User: The target is a Lachnospiraceae protein containing a HicB-like antitoxin domain.

Target sequence: MTYYYPAVIRKKEDGYRVDVIDLEDCYGEGKTKEEALEDARYAGVNWLLVESEESMDFPRQTHLDDIVLGEGEEKTMLAFLMPKEGWDE

Starting nanobody, numbered sequentially along its chain: QVQLVESGGGLVQAGGSLRLACIASGRTSSIKRNAWFRQAPGKEREFVAAIRVKDGSTYYGESVKGRFTISRDNAKNTVYLQMNRLKPEDTAVYFCAARAILRSRRGRRELVYFWGQGTQVTVSS

A model of the two together, with the target as the first chain:
């Protein structure tokens, strides 16, 4: 199962931060943009797995066109490929 | 920090029954699922059974379905594995496991896995 959510890429003093804006407190970090994006993908899969243990009601996806960017920010859509686990059916 | 301690293992004749127990201590309110795994000499660790704390849903490995039953006593933070119609092929070290939601050092909620030390089950023919 793959879920899609938008993310905002923000340049920081010592690297990058990528926030998955519809998932509360879900973000990635890295020295490069690519590292921060990969970290955000990991964080998003983990966030959704954790959420599925508490609620089956995942957040609504914000449309990319509705995201207002600050200076130096970028937006992109991320795909979250959910793993199969032997603990679930 | 969750600690798991198994008990109830031992030697039993084929066709017999055993009941394993697993007592959890520490941050037990964080546990979302409990499970049993087993490992026979020279084999990979095999999933046996799991139970979801929230609603009591149970899941079984194909080799034990219909013979083994997992259950949980929420008041005692204890998980049981009732093993019936035991076969020599069930001989293994049985491990209790727990899956919890805890915060990482970065503040993220993450799935964290805890394991017991294991208890030996030997089924003689």
């Amino acid at each position: 199962m793959t879920y899609y959510y938008p993310a905002v890429i923000r340049k920081k003093e010592d690297g990058y931060r990528v926030d998955v804006i519809d998932l509360e407190d879900c973000y990635g970090e890295g020295k490069t943009k690519e590292e921060a994006l990969e970290d955000a993908r990991y964080a998003g899969v983990n966030w959704l797995l954790v959420e599925s243990e508490e609620s089956m009601d995942f957040p609504r996806q914000t449309h990319l066109d509705d995201i207002v960017l600050g200076e130096g920010e970028e937006k992109t859509m991320l795909a979250f490929l959910m793993p199969k686990e032997g603990w679930d059916e | 920090q969750v600690q798991l301690v198994e008990s109830g293992g031992g030697l039993v004749q084929a066709g017999g029954s055993l009941r394993l127990a697993c007592i959890a201590s520490g941050r037990t309110s964080s546990i979302k699922r409990n499970a049993w795994f087993r490992q026979a000499p020279g084999k990979e660790r095999e999933f046996v059974a799991a139970i979801r704390v929230k609603d009591g849903s149970t899941y079984y490995g194909e080799s034990v379905k219909g013979r083994f039953t997992i259950s949980r006593d929420n008041a005692k933070n204890t998980v049981y594995l009732q093993m019936n119609r035991l076969k020599p092929e069930d001989t293994a070290v049985y491990f209790c496991a727990a899956r919890a939601i805890l915060r990482s050092r970065r503040g993220r909620r993450e799935l964290v896995y805890f394991w017991g030390q294991g208890t030996q089950v030997t089924v003689s023919s």

Advisor: All structures and effects on binding described here are computed predictions, not measurements.

User: If the nanobody acquires R33Y, R99Y and Y113F, which way does binding move?

Advisor: Downward, the predictions say. In the parent, meaning the best design so far, both arginines form salt bridges with target E53, Y113 hydrogen-bonds to target E85, and all three rest against target W87. This candidate cannot be placed reliably, and no single replacement can be blamed.

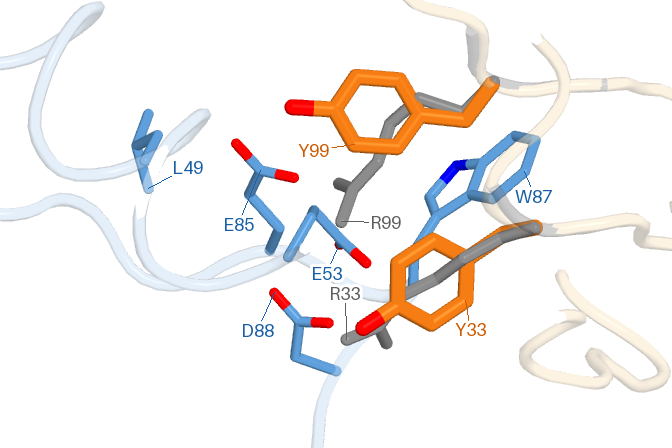
R33Y and R99Y overlaid on the parent's pose, with old side chains gray, new ones orange, and target residues, including E53, E85 and W87, blue. Here and below, any dashes link polar atoms that lie close in one sampled model; only those that persist from model to model count as bonds in the text.

User: How does R106K stack up against the parent?

Advisor: Roughly level in predicted binding, so it is not kept. This CDR3 position stays positive and trades a salt bridge with target E29 for one with target D39, suggesting that either acidic partner serves.

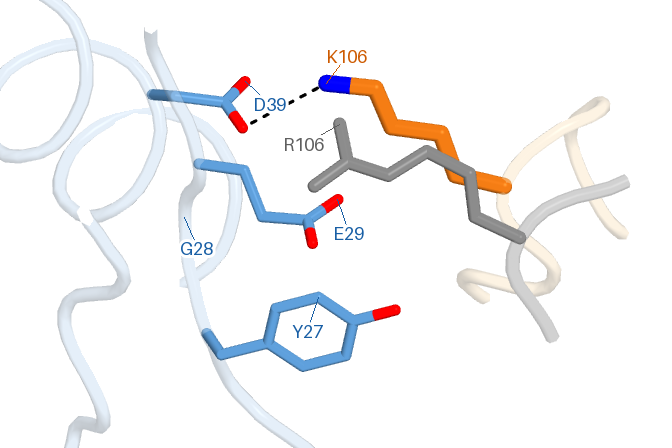
R106K near target E29 and D39.

User: Does Y59M outperform the parent?

Advisor: No, it is predicted to be on par, and the parent stays. The CDR2 tyrosine lies against target E89, while methionine finds no lasting partner, so that contact appears dispensable.

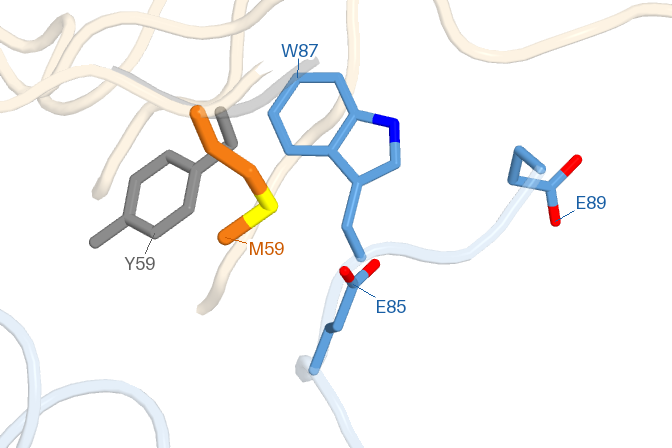
Y59M near target E85, W87 and E89.

User: Imagine a candidate differing only by R33A. How does its affinity compare?

Advisor: Predicted affinity is comparable, and R33 stays. Alanine in CDR1 gives up the salt bridge to target E53 and a hydrogen bond to the backbone of target W87. New contacts may compensate: binder E110 hydrogen-bonds to target Y42, and binder L111 meets target E53.

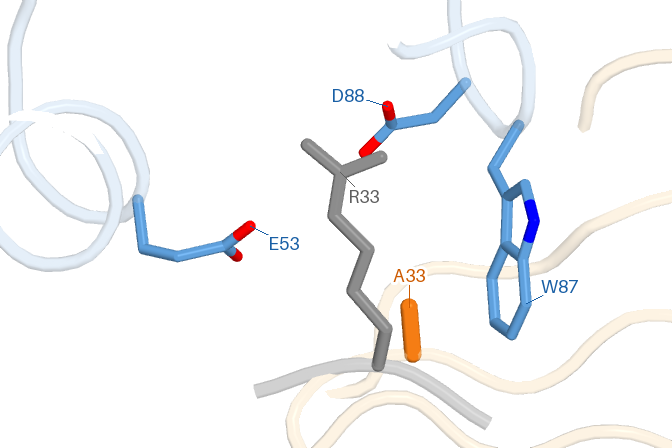
R33A near target E53 and W87.

User: Does E110D gain or lose affinity?

Advisor: Neither, as modelled, so it is set aside. The CDR3 glutamate only grazes target N46 and V50. The shorter aspartate hydrogen-bonds to N46, but binder R108 loses its bond to the backbone of target Y27, perhaps cancelling the benefit.

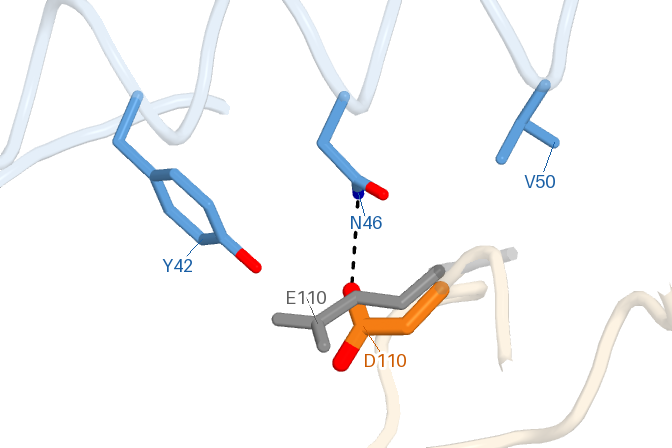
E110D near target Y42, N46 and V50.

User: Does R99Y alone weaken or strengthen the grip?

Advisor: It weakens the predicted grip and is dropped. The CDR3 arginine pairs with target E53 and leans on target W87, whereas tyrosine yields no dependable pose. Its rigid ring may fit poorly there.

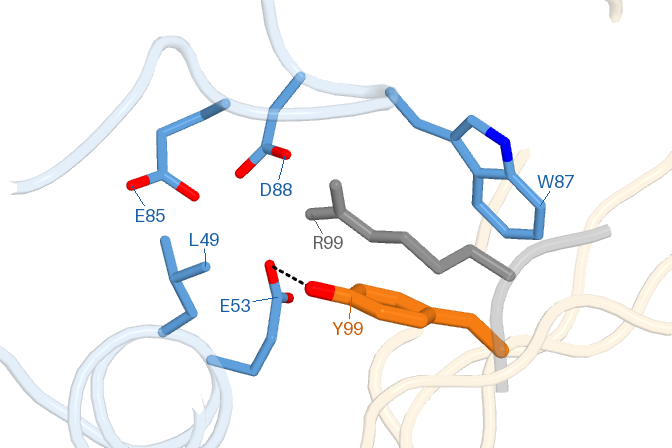
R99Y near target E53, E85 and W87.

User: If the parent acquires R33P, where does binding go?

Advisor: Down, by prediction, so the parent stands. No trustworthy pose shows what becomes of arginine's contacts with target E53 and W87. Since alanine is tolerated, proline's constraint on the backbone is a likelier cause than the lost charge.

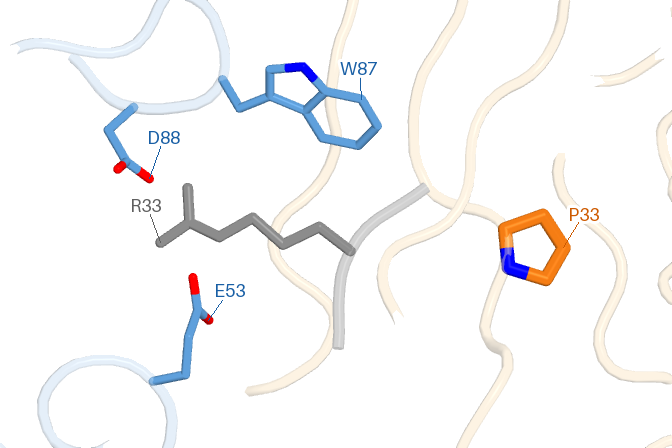
R33P overlaid on the parent's pose, near target E53 and W87.

User: How does R99L measure up to the parent?

Advisor: About level in computed binding, and it is not adopted. Leucine loses the salt bridge to target E53 but still lies against target W87. Given the tyrosine result, fitting beside that tryptophan seems to matter more than charge.

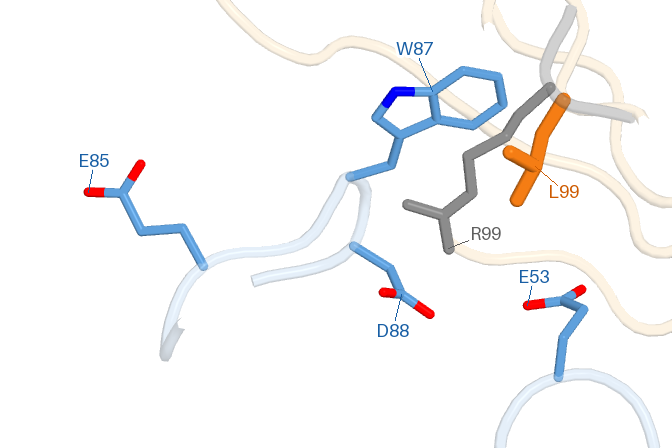
R99L near target E53 and W87.

User: Is it fair to say R33N outperforms the parent?

Advisor: No, it is predicted to underperform and is discarded. Asparagine lacks the reach and charge that arginine offers target E53, but so does alanine. With the pose uncertain, the contacts do not explain the difference.

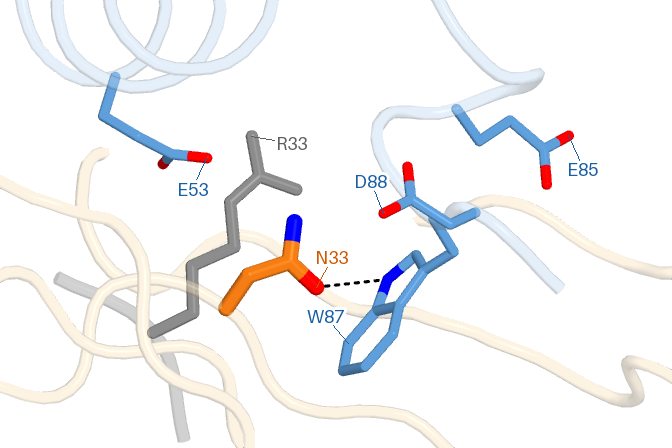
R33N near target E53, E85 and W87.

User: Suppose only Y113E changes. How does affinity compare?

Advisor: Predicted affinity is higher, and this candidate becomes the parent. The CDR3 glutamate stays against target W87 but loses tyrosine's hydrogen bond to target E85. Binder R52 and R109 lose salt bridges, while binder R99 switches from target E53 to E85. That rearrangement may help, though the contacts give no clear reason for the gain.

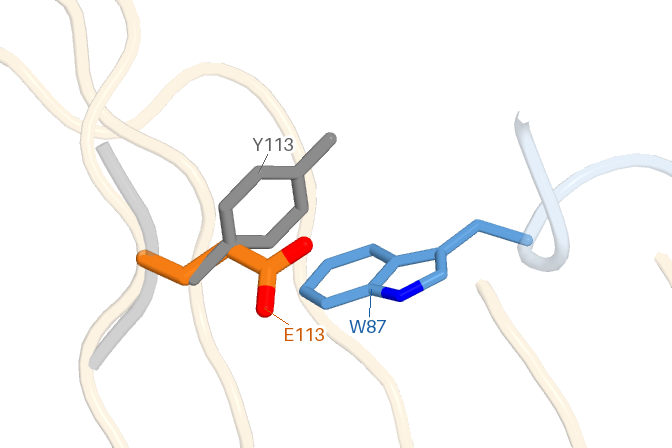
Y113E beside target W87, with the earlier binder overlaid on the new pose.

User: Tell me whether R108F gains or loses affinity.

Advisor: Neither, in the predictions, so R108 remains. This CDR3 arginine bonds to the backbone of target Y27, pairs with target D39 and touches target A43. Phenylalanine merely brushes target D25 and N46, so the contacts leave the tie unexplained.

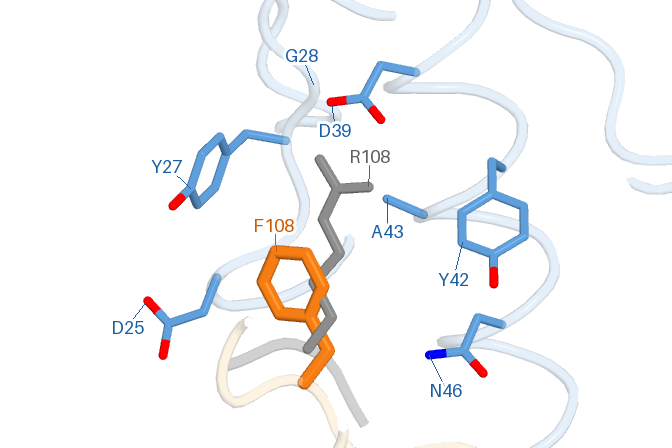
R108F near target D25, Y27, D39, A43 and N46.

User: Do Y59K, R99K and S104D together loosen or tighten the grip?

Advisor: They tighten the predicted grip greatly, and all three carry forward. Like their predecessors, K59 touches target D88, and K99 pairs with target E85 while resting on W87. Neither serine nor aspartate at CDR3 position 104 has a steady partner, though binder R108 now settles against target Y27. Added positive charge near target D88 may help, but no replacement can be credited alone.

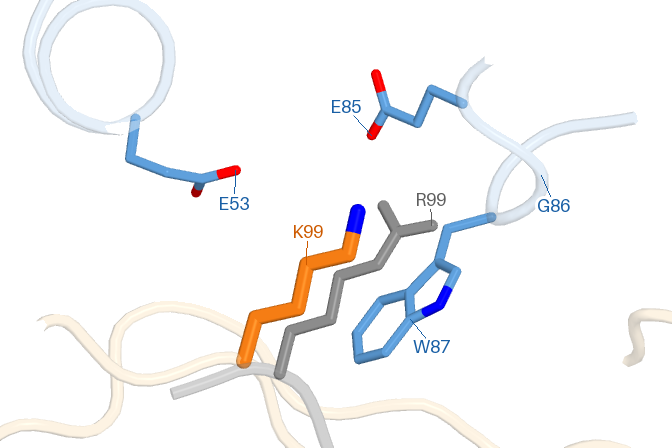
R99K near target E53, E85 and W87.

User: If the parent takes on E110I, which way does binding move?

Advisor: Upward, as computed, making this the new parent. Isoleucine gives up glutamate's hydrogen bond to target Y42 and keeps the contact with target N46. Since aspartate made no difference in the starting design, shedding negative charge near an acidic target may be what helps.

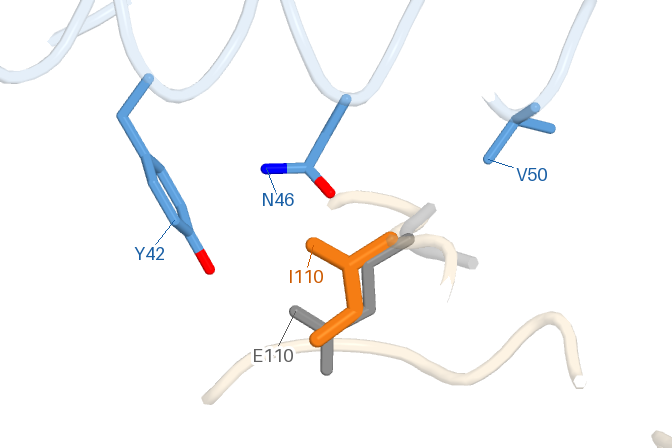
E110I near target Y42, N46 and V50.

User: How does a candidate with K32S and N34M stack up?

Advisor: Ahead in predicted binding, so both CDR1 replacements are kept. Lysine hardly reaches target E53, whereas the small serine sits against it and forms a hydrogen bond. Position 34 only skims target W87 before and after, while binder E113 gains a hydrogen bond to that tryptophan. Serine's role is more visible, but neither replacement is tested alone.

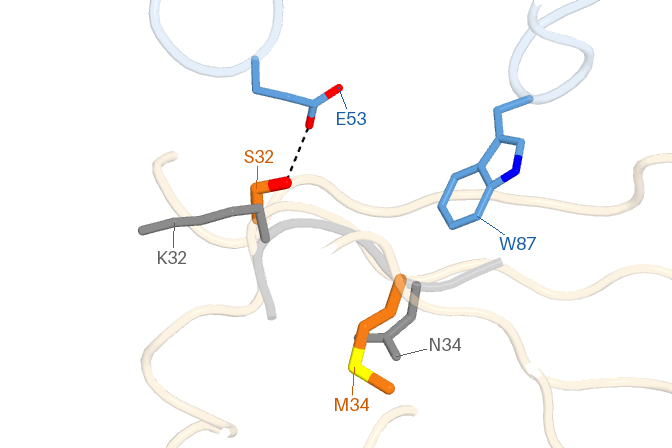
K32S and N34M near target E53 and W87.

User: Does combining R33L, K99M and D104E outperform the parent?

Advisor: No, it is predicted to fall far short and is rejected. In the parent, R33 pairs with target E53 and E85, K99 also pairs with E85, and D104 grazes target Y42. The candidate has no reliable pose. Positions 33 and 99 each tolerated a neutral residue earlier, so losing both charges may be the problem, although the parent and the replacements differ here.

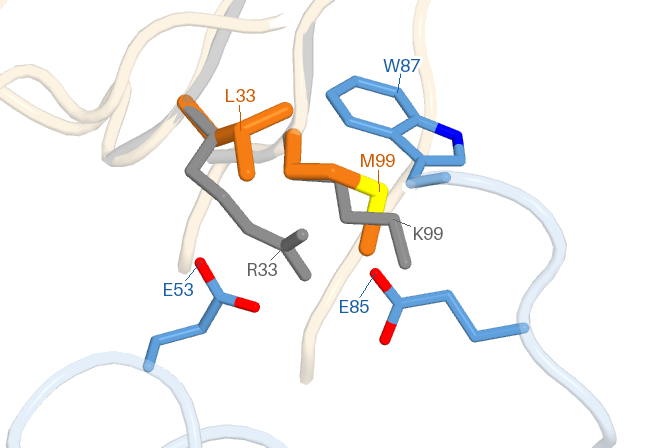
R33L and K99M overlaid on the parent's pose, near target E53, E85 and W87.

User: Imagine the parent with I101L, R108L and L111F. How does affinity compare?

Advisor: Predicted affinity is far lower, so these CDR3 replacements are dropped. L101 still meets target V50. L108 keeps target A43 but loses Y27 and D39. F111 loses a backbone hydrogen bond to target N46 and shifts from target L49 to V50, while binder S32 lets go of target E53. Because position 108 tolerated phenylalanine earlier, losing its arginine may not be the whole cause.

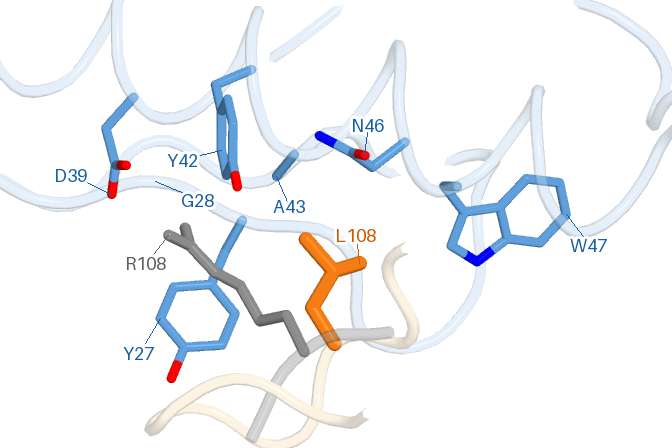
R108L near target Y27, D39 and A43.

User: Does a candidate with D104S and R109P gain or lose affinity?

Advisor: It loses a great deal of predicted affinity, and the parent stays. S104 lacks aspartate's faint contact with target Y42. P109 still touches target V50 but forfeits the salt bridge to target E54, and binder R108 no longer lies against target Y27 and A43. Proline may distort CDR3, though the two replacements are not separated.

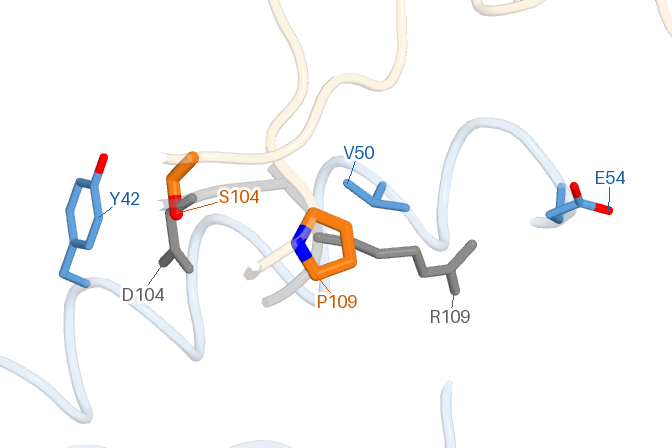
R109P and D104S near target Y42, V50 and E54.

User: Which design is best overall, and what does this target want from a binder?

Advisor: The best carries K32S, N34M, Y59K, R99K, S104D, E110I and Y113E, and is predicted to bind far better than the start.

Final sequence: QVQLVESGGGLVQAGGSLRLACIASGRTSSISRMAWFRQAPGKEREFVAAIRVKDGSTKYGESVKGRFTISRDNAKNTVYLQMNRLKPEDTAVYFCAAKAILRDRRGRRILVEFWGQGTQVTVSS

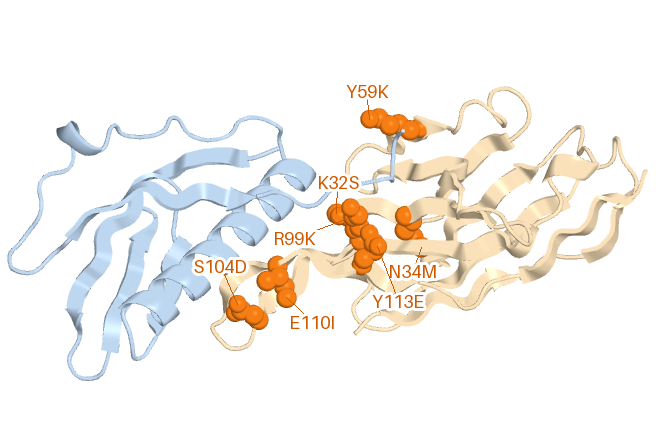
The final complex, with the target pale blue, the binder pale orange and side chains that differ from the start as orange spheres.

The predictions favor surrounding target W87 with binder R33, A35, F37, F47, A97, K99 and E113, with glutamate preferred to tyrosine at 113. Positive side chains meet the target's acids: binder R33 pairs with target E53 and E85, K99 with E85, R106 with E29, R108 with D39, and R109 with E54. Several of these bridges appear individually dispensable.

Along the target helix bearing N46, L49 and V50, the favored design has aliphatic side chains at binder 101, 110 and 111. It also places a small hydrogen-bonding serine at 32 against target E53, and lysine at 59 beside target D88.

The predictions argue against tyrosine at binder 99 and proline or asparagine at 33. With less certainty, because the evidence comes from combined replacements, they also discourage neutralizing 33 and 99 together, proline at 109 and a bulky ring at 111.